How do you grip a site where aspartates and bare loop backbone lie next to aromatic and aliphatic side chains? Polar groups that lose their water need well-aimed hydrogen-bond partners, while greasy ones need snug cover. This is the problem posed by the anaphase-promoting complex subunit 4 WD40 domain-containing protein from Emiliania huxleyi.

The target sequence: MSSLRAFSPDGQQLAEAAPDGRLQLWDTGSSTLRQELARSSHLALRSTCVAWHGKSAAAALVAVGTDGGAVLLWDAARGELAHELRGHTQAVLDVAFDGADTLYSSGADKQVCCWSVSSGSLVHTFKAGKAAVHRLCLAPDGLHAALGGSAIRL

The starting binder, a 122-residue nanobody: QVQLVESGGGSVQPGGSLRLSCVVSGYTFGIEVMGWFRQVPGKGLEWVSGIYVGNGRTYYADSVKGRFTISQDNAKNTVYLQMNSLKPEDTAMYYCAARVYLPPLGGYSPYWGKGTQVTVSS

All structures and binding effects here come from computer prediction, with none measured in a laboratory. Residues are numbered sequentially along each chain, without an antibody numbering scheme.

At the start, the nanobody's framework supplies much of the greasy contact: its Leu45, Trp47 and Trp112 cover the target's Phe126, Leu143 and His124. Its CDR3 loop meets the target's stretch from Asp98 to Thr102, where binder Arg99 forms a salt bridge with target Asp98. Each step changes the best binder so far, called the template.

## Step 1: Y59R and S109N

When introduced into this binder, Y59R and S109N have essentially no effect on predicted binding. In the binder's CDR2, Arg59 rests on target Leu143 as the tyrosine did, and in CDR3, Asn109 keeps the serine's hydrogen bonds to the backbone of target Ala100 and Asp101. The pose shifts, adding packing on target Leu143 and His144 but breaking the backbone bond between binder Tyr108 and target Ala100. Gains and losses may cancel, and the template stays.

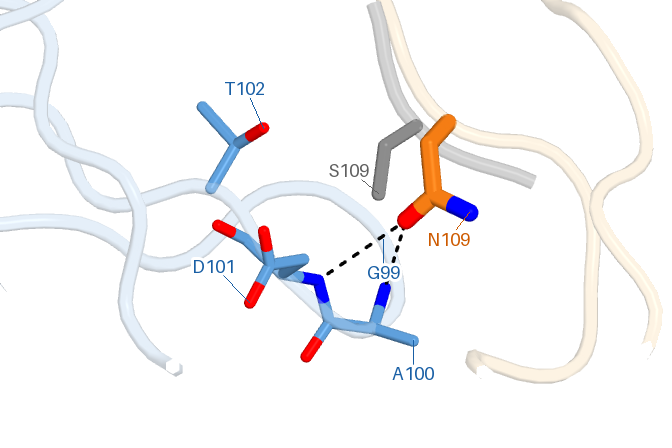
S109N, with the old side chain in gray, the new one in orange and target Gly99 to Thr102 in blue. In every panel, a dashed line is a polar contact in that particular model; the text goes by what most predictions agree on, which may be fewer bonds.

## Step 2: Y108D and P110K

The prediction for Y108D with P110K is unfavorable. In the template, binder Tyr108 bonds backbone to backbone with target Ala100, and binder Pro110 sits against target Asp98 and Thr102. The variant cannot be placed reliably, so its contacts are unknown and neither change can be blamed alone. Both are dropped.

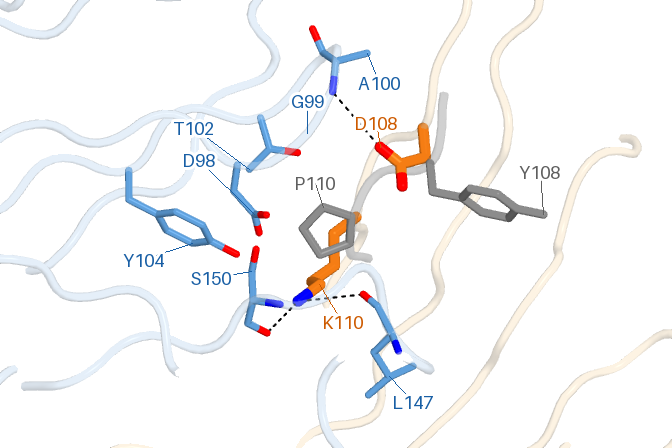
Y108D and P110K, with target Asp98, Ala100, Thr102 and Tyr104.

## Step 3: L105F and Y108P

For the binder carrying L105F and Y108P, modelled association is disfavored relative to the template. Binder Leu105 had leaned on target Asp101, but now no dependable pose emerges. Proline restricts the backbone and lacks an amide hydrogen, so it might upset the bond to target Ala100, though the bulkier phenylalanine could also be responsible.

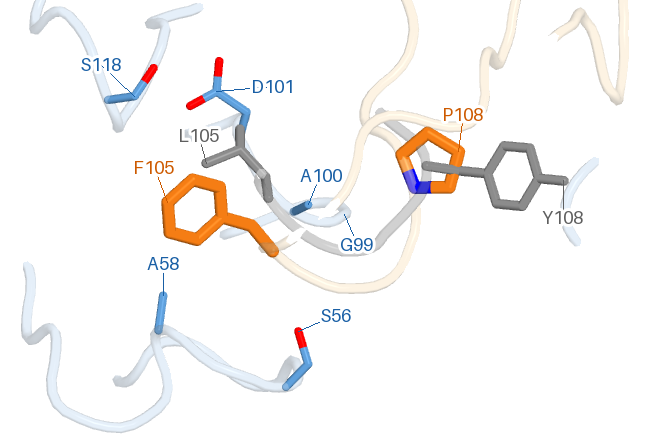
L105F and Y108P laid onto the template's pose, with target Ala100, Asp101 and Ser118.

## Step 4: L102Y and G106R

Introducing L102Y and G106R improves predicted binding. Binder Leu102 only grazed target Asp101, whereas the tyrosine lies against Asp101 and Ser118 and hydrogen-bonds to the latter. A ring tipped with a hydroxyl plausibly suits this polar rim. Binder position 106 has no lasting contact as glycine or arginine, but it could affect loop shape or attraction to the acidic site, so the credit belongs to the pair. Both enter the template.

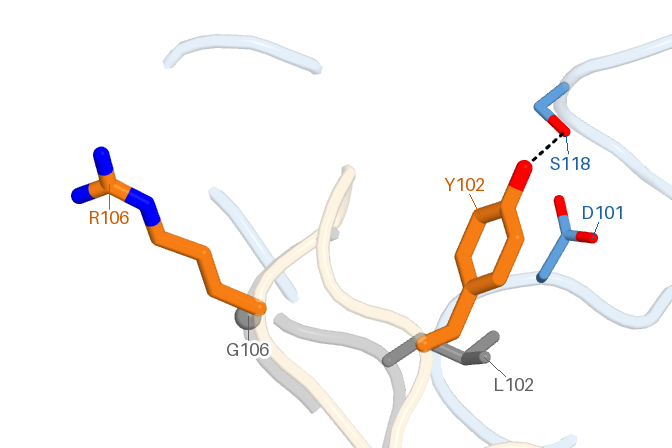
L102Y and G106R, with target Asp101 and Ser118.

## Step 5: S109N

The computed effect of S109N alone is strongly favorable. Binder Ser109 bonded to the backbone of target Ala100 and Asp101. The asparagine bonds to the backbone of Asp101 and Thr102 instead, makes a further hydrogen bond to Thr102 and still rests against Asp101. Its longer amide, both donor and acceptor, seems to match this loop well.

Elsewhere, binder Gly113 gains a backbone hydrogen bond to target His124 and binder Arg99 meets target Gly142, while packing on target Ala146 and Leu147 is lost. This change brought no gain alongside Y59R in step 1, so its value apparently depends on the surrounding sequence. Asn109 joins the template.

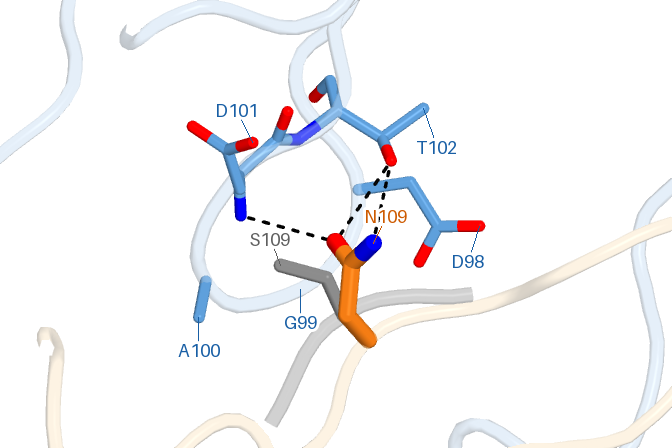
S109N, with target Asp98 to Thr102.

## Step 6: G107A and Y108L

With G107A and Y108L, predicted association is heavily disfavored relative to the template. Binder Gly107 had only brushed target Ala100, beside the backbone bond from binder Tyr108. The variant has no trustworthy pose. The loop may need glycine's freedom to turn, tyrosine's ring for support, or both.

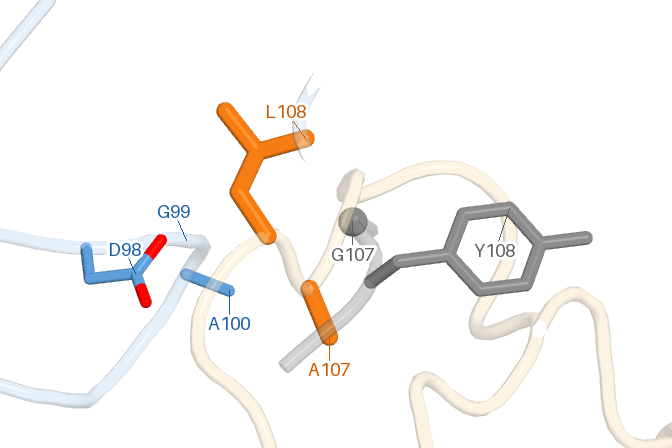
G107A and Y108L laid onto the template's pose, with target Asp98, Gly99 and Ala100.

## Step 7: Y59H and P110R

Together, Y59H and P110R severely impair modelled binding. Binder Tyr59 has no stable contact in this template, while Pro110 fits against target Asp98 and Thr102, making the proline's loss the likelier cause. Arginine might look like a natural partner for that aspartate, but no credible complex forms in the model.

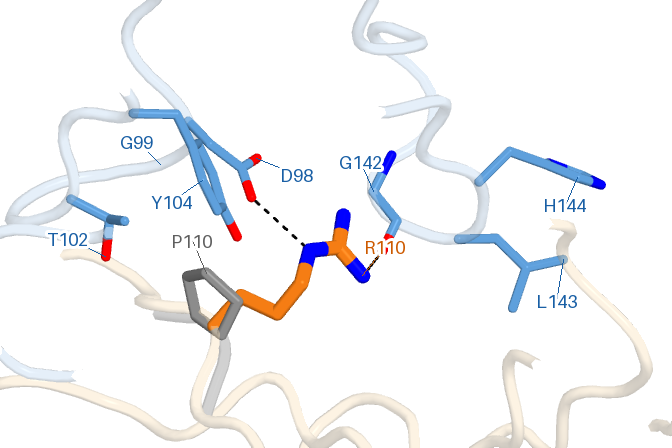
P110R, with target Asp98, Thr102, Tyr104 and Leu143.

## Step 8: Y59R and A97L

The prediction for Y59R with A97L comes out favorable. Binder position 59 goes from no stable contact to a glancing one with target Leu143, and binder position 97 makes none as alanine or leucine. These contacts do not explain the gain. Both changes are carried forward.

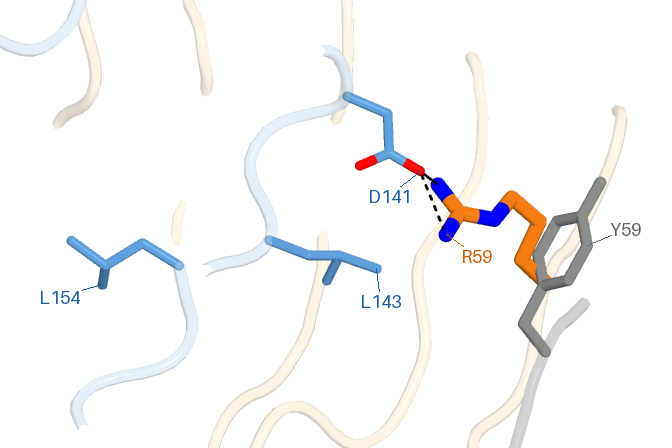
Y59R, with target Asp141, Leu143 and Leu154.

## Step 9: N109Y

For the binder carrying N109Y, association is expected to be far weaker than the template's. The change removes the amide that bonds to target Asp101 and Thr102, and no reliable pose remains. A large ring probably cannot fit there while reproducing those bonds.

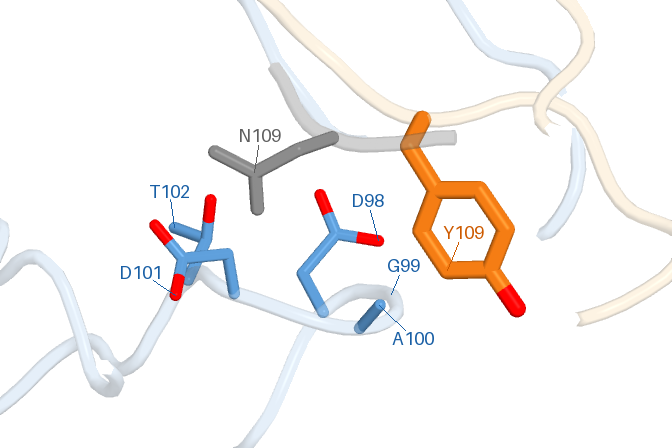
N109Y, with target Asp98 to Thr102.

## Step 10: Y108R and P110M

Putting Y108R and P110M into the binder greatly impairs predicted binding. Both the residue bonded to target Ala100 and the one seated on target Asp98 and Thr102 are replaced, leaving the placement uncertain. Methionine keeps proline's nonpolar character without its rigidity, though either change could be at fault.

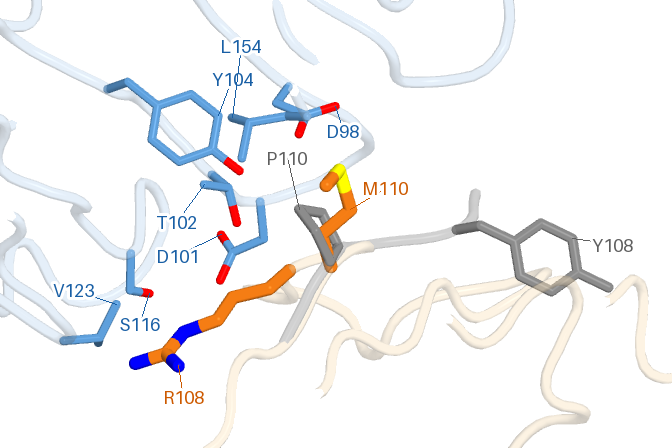
Y108R and P110M laid onto the template's pose, with target Asp98, Asp101, Thr102 and Tyr104.

## Step 11: Y102D and P110R

The modelled effect of Y102D with P110R is very unfavorable. Binder Tyr102 had covered target Ala100 and Asp101 and bonded to Ser118, and an aspartate there might be repelled by Asp101. But the proline's fit against target Asp98 and Thr102 goes too, and with no convincing pose the causes cannot be separated.

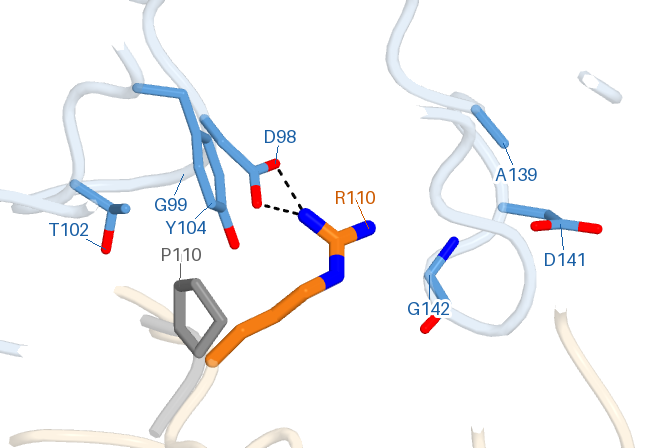
P110R, with target Asp98, Thr102, Tyr104 and Asp141.

## Step 12: P110D

With P110D alone, computed association is strongly disfavored relative to the template. No clear pose replaces the proline's contact with target Asp98 and Thr102. Repulsion from Asp98 may contribute, but variants with positive or neutral residues here also fared poorly, suggesting that the ring itself matters.

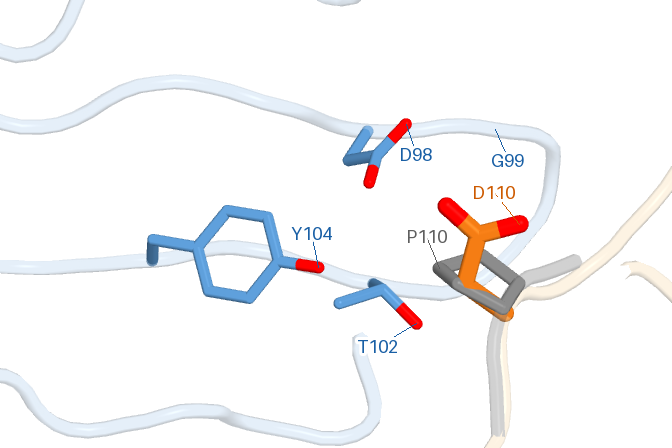
P110D laid onto the template's pose, with target Asp98, Gly99, Thr102 and Tyr104.

## Step 13: N109I

When introduced into the template, N109I sharply impairs predicted binding, and the binder's placement becomes unreliable. Isoleucine is near asparagine in size, but its side chain cannot hydrogen-bond to target Asp101 or Thr102. Taken with the tyrosine result, this suggests that the position needs a side chain both compact and polar.

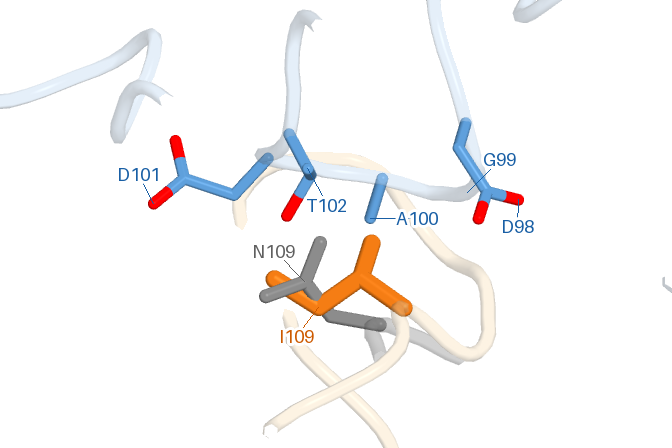
N109I laid onto the template's pose, with target Asp98 to Thr102.

## Step 14: P110I

The prediction for P110I is highly unfavorable. Isoleucine could in principle supply the nonpolar contact with target Asp98 and Thr102, yet the model finds no secure pose. Proline probably also holds CDR3 in a shape that presents its neighbors to the target, something none of the tested replacements would enforce.

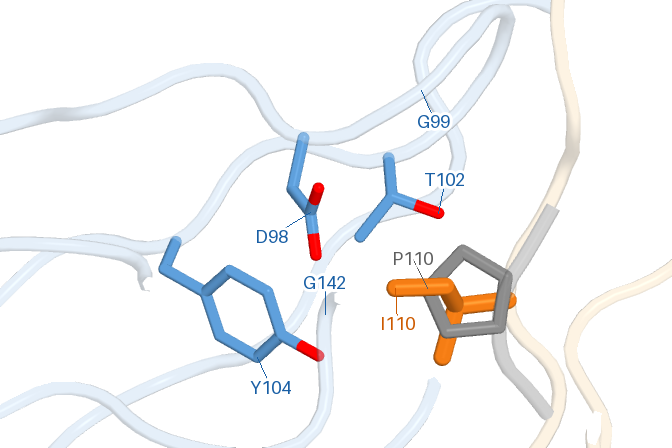
P110I, with target Asp98, Thr102, Tyr104 and Gly142.

## Step 15: R59Y and Y102I

For the binder carrying R59Y and Y102I, predicted association is about on par with the template. Binder Ile102 gives up the tyrosine's contacts with target Ala100, Asp101 and Ser118, while binder position 59 trades a light touch on target Leu143 for packing on Leu147. The pose shifts: binder Trp47 meets target Leu147, binder Tyr52 meets target Ala146, and binder Gly42 loses its backbone bond to target Lys130. The new packing may offset the losses. The template is kept.

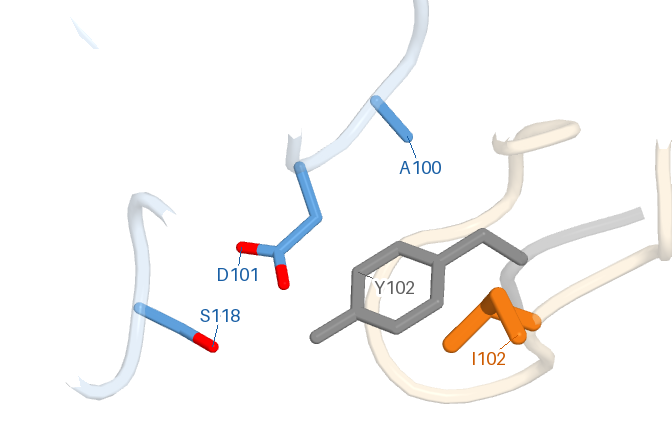
Y102I, with target Ala100, Asp101 and Ser118.

## What this target wants

The best design is the one from step 8, carrying Y59R, A97L, L102Y, G106R and S109N. It is predicted to bind far better than the start, with moderate confidence in the modelled interface.

Its sequence: QVQLVESGGGSVQPGGSLRLSCVVSGYTFGIEVMGWFRQVPGKGLEWVSGIYVGNGRTRYADSVKGRFTISQDNAKNTVYLQMNSLKPEDTAMYYCLARVYYPPLRGYNPYWGKGTQVTVSS

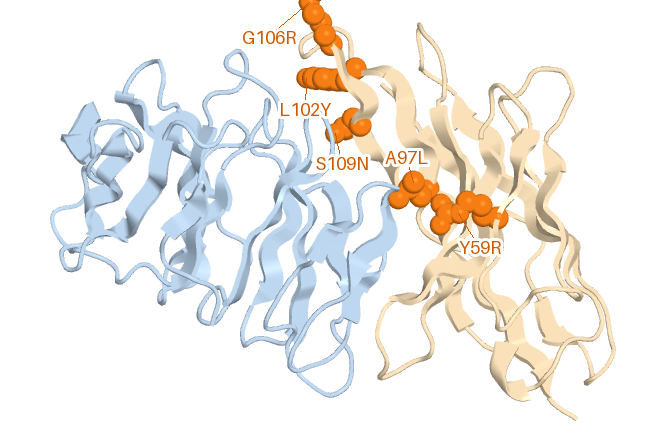
The final complex, with the target in pale blue, the binder in pale orange and side chains that differ from the start as orange spheres.

The predictions favor a CDR3 shaped to follow the target from Asp98 to Thr102. The clearest preferences on the binder are a compact hydrogen-bonding amide at 109 and a proline at 110. Around them, binder Arg99 pairs with target Asp98, Leu105 covers target Ala100 and Asp101, and the backbone of Tyr108 bonds to target Ala100. The framework's Leu45, Trp47, Tyr95 and Trp112 provide hydrophobic cover for target His124, Phe126 and Leu143, although no step tests them.

Binder positions 59 and 102 look more adaptable. Tyr102 suits the polar rim near target Ser118, but a shifted pose does about as well without it. Binder Leu97 and Arg106 arrived in favorable pairs, and their separate worth is unknown.

The predictions argue against bulky or greasy residues at binder position 109, and against replacing Pro110, even with a positive charge near the target's aspartates. They also favor leaving Tyr108 alone, since every variant that changed it lost ground, though always in company with a second change.